One asparagine on a helix of the target, a DUF3168 domain-containing protein, was held by the starting nanobody from several sides at once.

Target sequence: MKSDGAIKTDVYRYINESGFMNNVNGKLSKTMRPHNSHKEDVVISILANEGTQLQTAIINVNIYIQDQDVDGQFEENTIRVDEICKLAWNLLETFRTSEYAAHAIEQRVYATSTGEHVINNQVEYKLIND

Starting nanobody: QVQLQESGGGLVQAGGSLRLSCAASGSTLSKYVVGWYRQAPGKEREQVAGIGLFGNTKYADSVKGRFTISRDNDTVYLQMNSLKPEDTAVYYCAAHLFMPSRGRGVIAYWGQGTQVTVSS

In silico complex, binder last:
């Protein structure tokens, strides 16, 4: 049985040890993005944790990309978003240890009200007990 | 297959400088995310610097302002200035390859390490 916190720690360690964070200028967090951050933060959260045997969870890995300032108007930085989308998918598509297996099931990009776009990666995490 | 070799370690007095190099055999490091790591006796290995695929650099707080990571096509460097005795450690480079569209995670290659000793 693993808690939400333990599952987020597993994913945190994977991302941190992969070197992925060297491609962005923000922080990796298991809880909340730094207050009023304008950096390319990566946030891990639990969308669902199945309660029957606590063997499967759906995790969000959200990456924030600042919109471009083009002559005083902010718009999506499509080149940067595409670069990071591809790397994030390569990182998250499938990964495992002796304790768990995980794989990305969906990646979406959406605008925020704060002048950013979020790359949302949904990851299925399965605990391996055998 | 990639084999990494660190060089440039040695003995230096406090306040001095060293430049470490990390090179790959038969390849370039331009497609890799590269980090410099160190391990002092009795301590866990820690990352001191990293350089991403898009030129982003990151540093541990303990070395920020003193160390500079850089890359040319073939080689990644760590310029270490204002060295302190607490910087004494074995320094490793590691290169991470992100595989596009292959259903694989990240492939990591590590060097054998180079000793840095800073005397007071």

That residue, N22, formed hydrogen bonds with the binder's framework Q47 and, backbone to backbone, with G52 in CDR2. Nearby, the binder's L53, F54 and F98 gathered around target L87. Numbering is sequential along each chain, with no antibody scheme. All structures and changes in binding came from computation, not experiment. Each mutant was compared with the reference, the best design so far, and mutations always refer to the binder.

The first mutant combined V33N in CDR1, L53F in CDR2 and H96Q in CDR3. Predicted affinity fell sharply, and no reliable pose emerged. V33 had rested on target G19 and N22, L53 on target L87, and H96 had hydrogen-bonded to the backbone of target E17. With all three altered, none could be singled out.

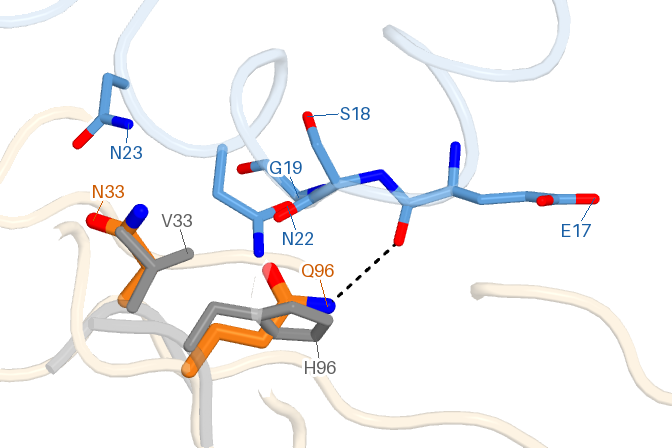
V33N and H96Q near target E17, S18, G19, N22 and N23, with old side chains gray, new ones orange and target residues blue. Here and below, any dashes link polar atoms that lie close in one sampled model; the description keeps to bonds found in a majority of the models.

With F98L, G103S and R104A, all in CDR3, predicted affinity dropped steeply and the placement became uncertain. F98 had covered a hydrophobic patch of target F20, L87 and L91, whereas G103 and R104 only grazed target T94. Leucine might have filled that patch less well, but it was not tested alone.

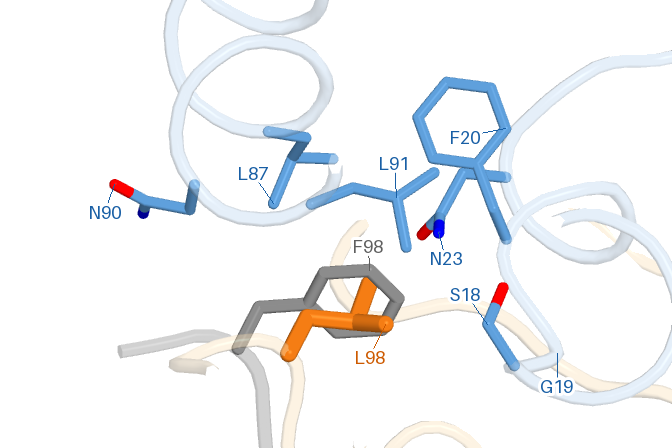
F98L with target F20, L87, N90 and L91.

P100M, also in CDR3, lowered predicted affinity. Proline and methionine both merely brushed target N90, so the longer side chain gained little. In CDR2, K58 picked up contact with target N22 but lost N25 and its hydrogen bond to the G26 backbone, suggesting a small shift in the binder's seating.

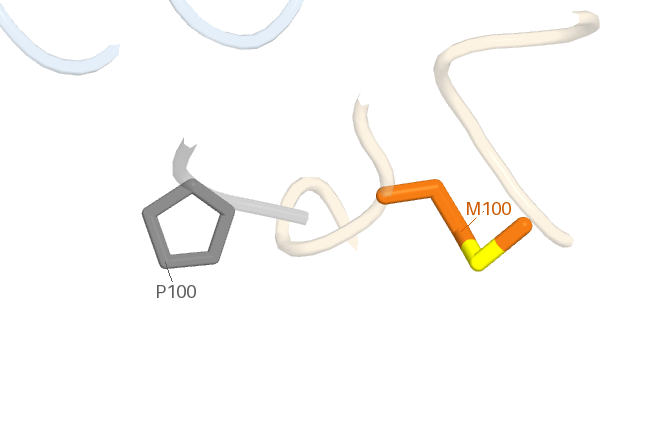
P100M, with the old binder laid onto the new pose and no target residue close enough to draw.

G50R and F54K in CDR2, together with R104Q, brought a large fall in predicted affinity and no trustworthy pose. G50 had lain at the edge of target N22, and F54 against target E83, I84 and L87. Crowding by arginine or loss of the aromatic ring could each have contributed.

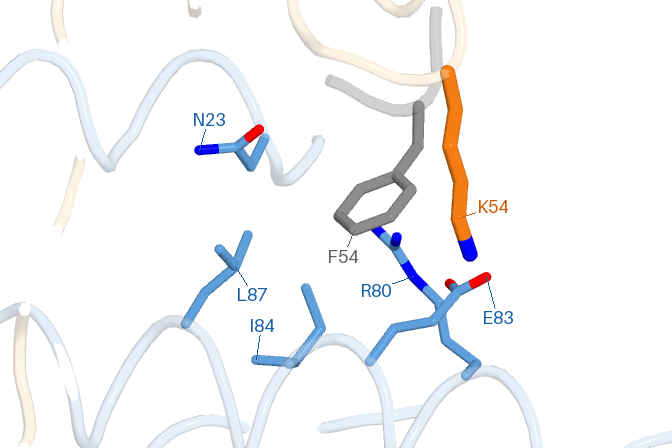
F54K laid onto the earlier pose, with target R80, E83, I84 and L87.

F54Y left predicted affinity about level, and the reference stayed. Tyrosine kept the ring against target E83 and L87 but lost I84. Elsewhere, the binder's H96 and P100 gained contacts while V33 and K58 shed some, in what looked like an even trade.

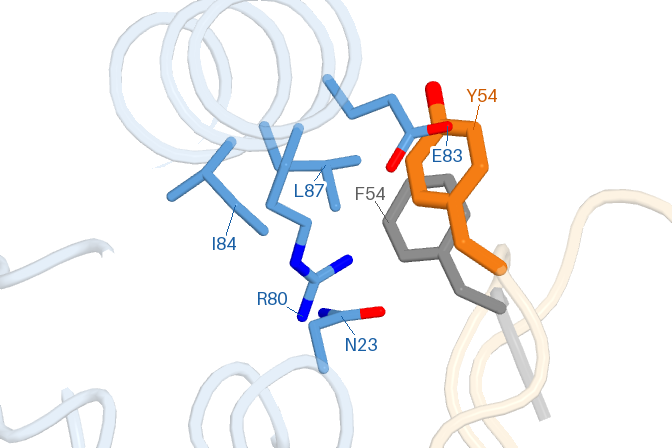
F54Y beside target R80, E83, I84 and L87.

L53S sent predicted affinity far down, leaving the pose unresolved. Leucine had packed against target L87 while its backbone hydrogen-bonded to target N23. Serine could still offer that backbone, so the likelier cost was the lost hydrophobic contact.

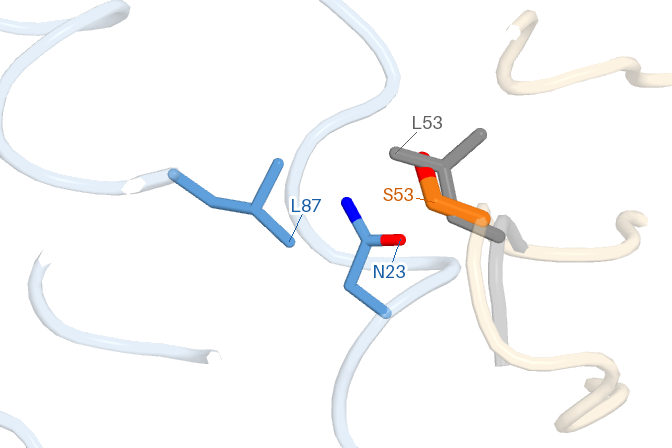
L53S with target N23 and L87.

The next mutant carried I51S in CDR2 with G105Y and V106L in CDR3. Predicted affinity fell heavily, with no dependable pose. I51 had skimmed target N22, V106 had leaned on target S18, and G105 had lain lightly against target Y14, N90, L91 and T94. Larger CDR3 residues may not have fitted, though the effects were inseparable.

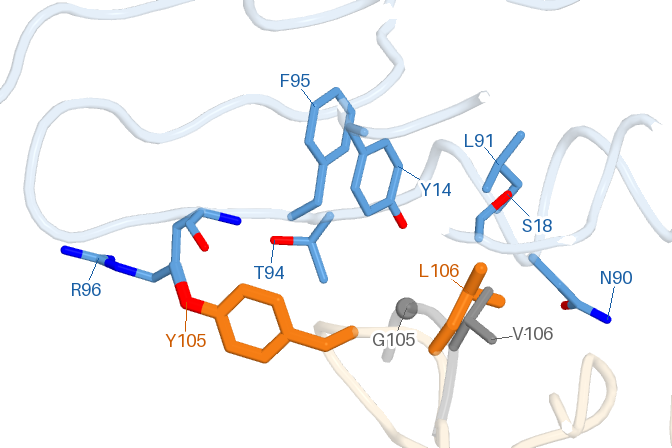
V106L and G105Y among target Y14, S18, N90, L91 and T94.

Under H96Y, predicted affinity fell. Tyrosine kept the contact with target S18 and added G19, but gave up histidine's hydrogen bond to the E17 backbone. The binder's V33 also lost target G19, and K58 lost target M21 and N25. The new packing apparently did not repay these combined losses.

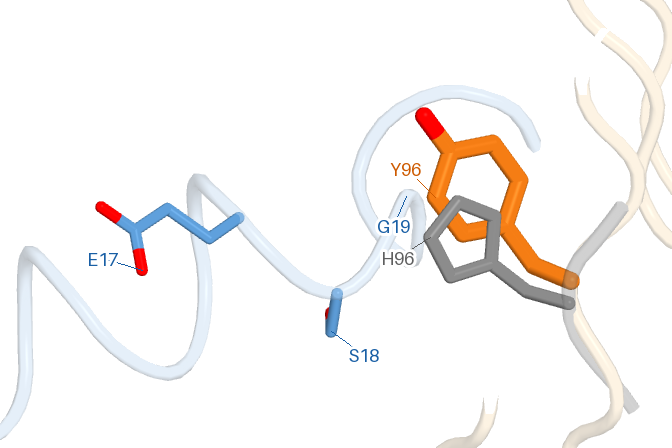
H96Y against target E17, S18 and G19.

G105V cut predicted affinity severely, and the binder could not be placed with confidence. Glycine's light contacts with target Y14, N90, L91 and T94 might have looked like room to grow. More probably, the loop passed too close for a branched side chain, or needed a backbone shape that favors glycine.

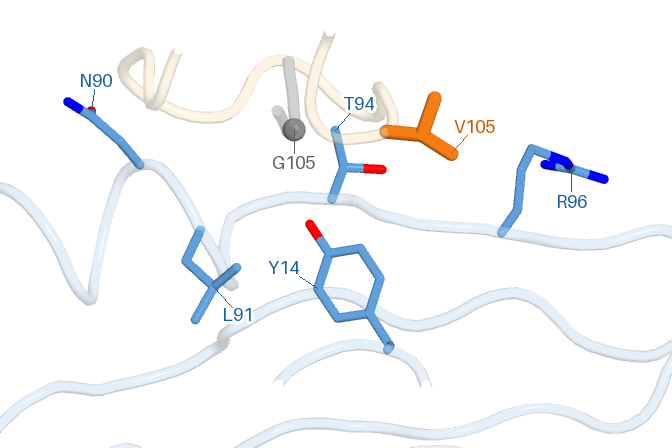
G105V laid onto the earlier pose, with target Y14, N90, L91 and T94.

For G52E, predicted affinity plunged and no credible pose remained. The backbone hydrogen bond between G52 and target N22 required a close approach. Glutamate probably obstructed it, pushing bulk and charge into a tight space.

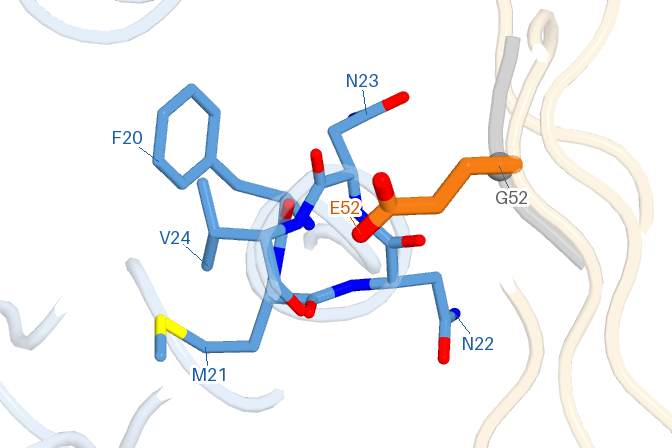
G52E laid onto the earlier pose, with target M21, N22, N23 and V24.

G105I produced a steep fall in predicted affinity, again without a settled pose. Isoleucine, like valine, branches right beside the backbone, and presumably could not sit where glycine had approached target L91 and T94.

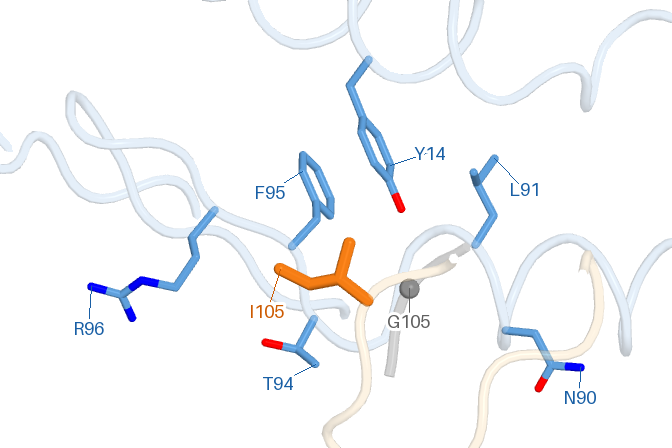
G105I laid onto the earlier pose, with target Y14, N90, L91 and T94.

After N56G in CDR2, predicted affinity was much lower and the pose was in doubt. Asparagine had packed against target N23. That contact alone hardly explained so large a loss, although glycine may also have loosened the loop.

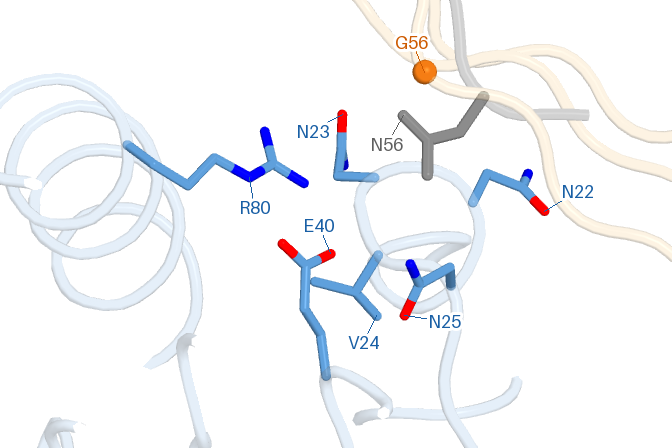
N56G near target N22, N23, V24 and N25.

M99N, G103K and G105L changed CDR3 together, and predicted affinity fell a long way, with no convincing pose. M99 had only grazed target N90, and G103 target T94. Replacing G105 might have sufficed, given the valine and isoleucine results, but leucine was not isolated.

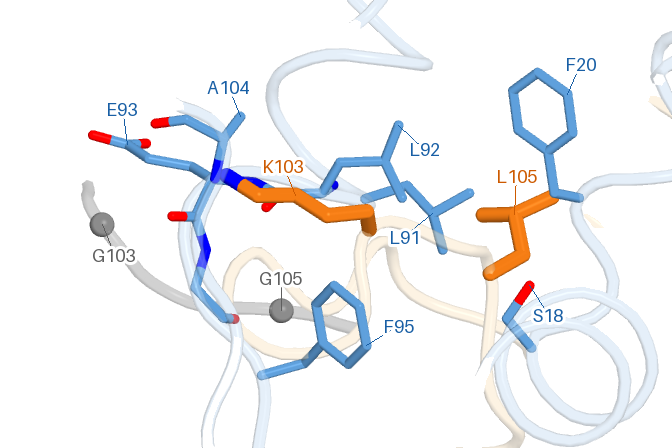
G103K and G105L laid onto the earlier pose, with target L91, E93, T94 and F95.

L53V, H96F and P100S together raised predicted affinity, and this mutant became the reference. Valine preserved the packing on target L87 and the backbone bond to N23. Phenylalanine stayed on target S18 without the bond to E17, and serine lightly reached target E93 as well as N90. New hydrogen bonds linked the binder's N56 to the backbone of target N22 and V24, and the F98 backbone to target N90. The loops seemed to have settled more favorably, though no single mutation could take the credit.

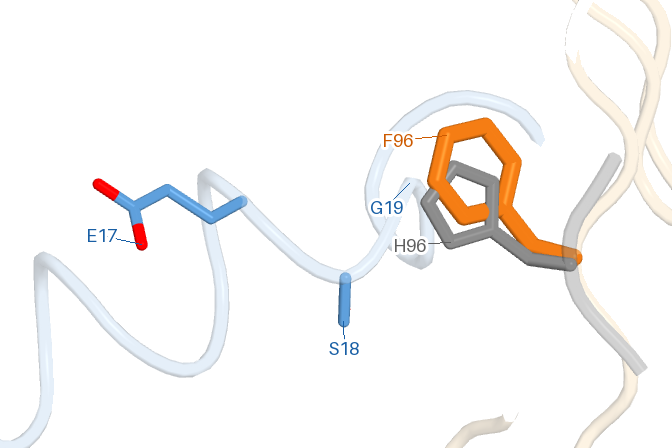
H96F beside target E17, S18 and G19.

Predicted affinity rose when V33T was added, and it was carried forward. Valine had packed on target G19 and N22; threonine kept N22 and formed a hydrogen bond to target N23. A hydroxyl on a side chain of similar shape plausibly suited these polar neighbors. The binder's V106 also gained target L91, while N56 lost its bond to target V24.

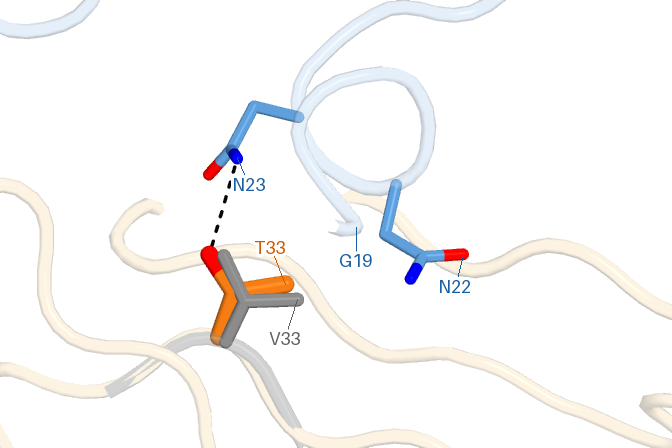
V33T with target G19, N22 and N23.

F54Y, tried on this new reference, raised predicted affinity and was kept. Both rings packed against target E83 and L87, but the binder's N56 now regained its hydrogen bond to the target V24 backbone and packed against that residue too. The benefit seemed indirect and, since the same mutation had earlier been neutral, dependent on the surrounding sequence.

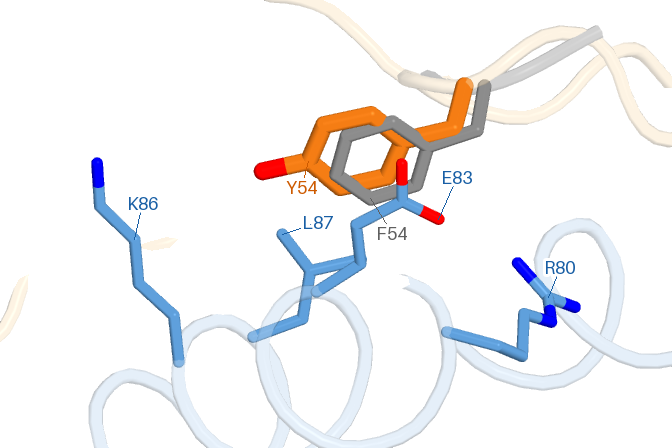
F54Y beside target R80, E83, K86 and L87.

I107T in CDR3 made predicted affinity fall. Neither residue touched the target consistently. The binder's F98 gained packing on target L87 and N90, while V106 lost target L91. Isoleucine may have supported the loop's shape, but the contacts left the cause unclear.

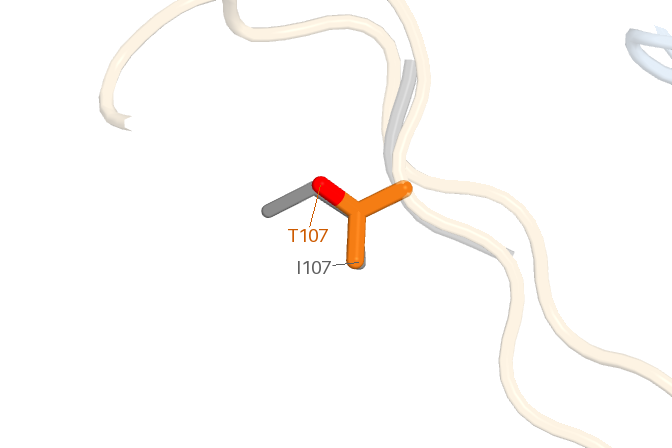
I107T, with no target residue close enough to draw.

With G50E, Y54G and G105I, predicted affinity dropped greatly and no reliable pose was found. This mutant placed a charge near target N22, removed the ring from target E83 and L87, and replaced a glycine whose backbone now hydrogen-bonded to that of target T94. G105I had been damaging alone, but the share of each mutation here was unknown.

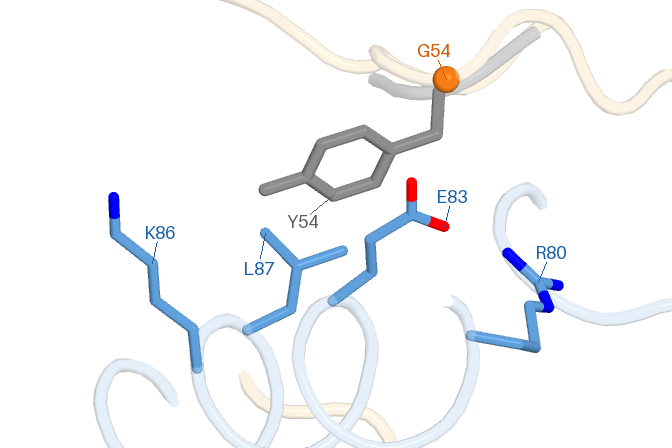
Y54G laid onto the earlier pose, with target R80, E83, K86 and L87.

The best design overall carried V33T, L53V, F54Y, H96F and P100S. Its predicted affinity was far above that of the start, and its interface was modelled with confidence.

Final nanobody: QVQLQESGGGLVQAGGSLRLSCAASGSTLSKYTVGWYRQAPGKEREQVAGIGVYGNTKYADSVKGRFTISRDNDTVYLQMNSLKPEDTAVYYCAAFLFMSSRGRGVIAYWGQGTQVTVSS

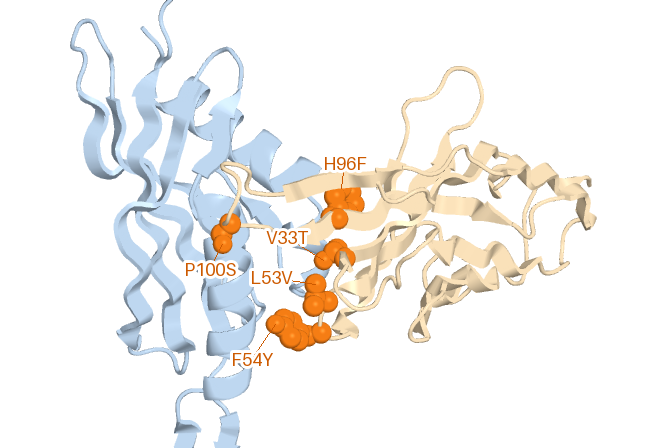
The whole final complex, with the target pale blue, the binder pale orange and the side chains that differ from the start as orange spheres.

The predictions favored a close, polar fit along target M21 to G26. On the binder, that meant glycine at 52 against target N22, threonine at 33 for target N23, and the hydrogen-bonding side chains of Q47, N56 and K58. Target E83 and L87 were best met by an aromatic ring at 54, with a hydrophobic residue such as valine at 53 also covering L87.

In CDR3, the favored arrangement laid F98 and V106 over target S18 and L91, with F98 also reaching F20, and kept glycine at 105 for the backbone bond to target T94. F96 packed on target S18 and G19, and S100 ultimately hydrogen-bonded to target E93, although these two were only tested as part of a group. The predictions argued against bulk at the binder's G52 and G105, stripping the side chains at 53 or 56 down to serine or glycine respectively, tyrosine at 96, methionine at 100, and threonine in place of the supporting I107.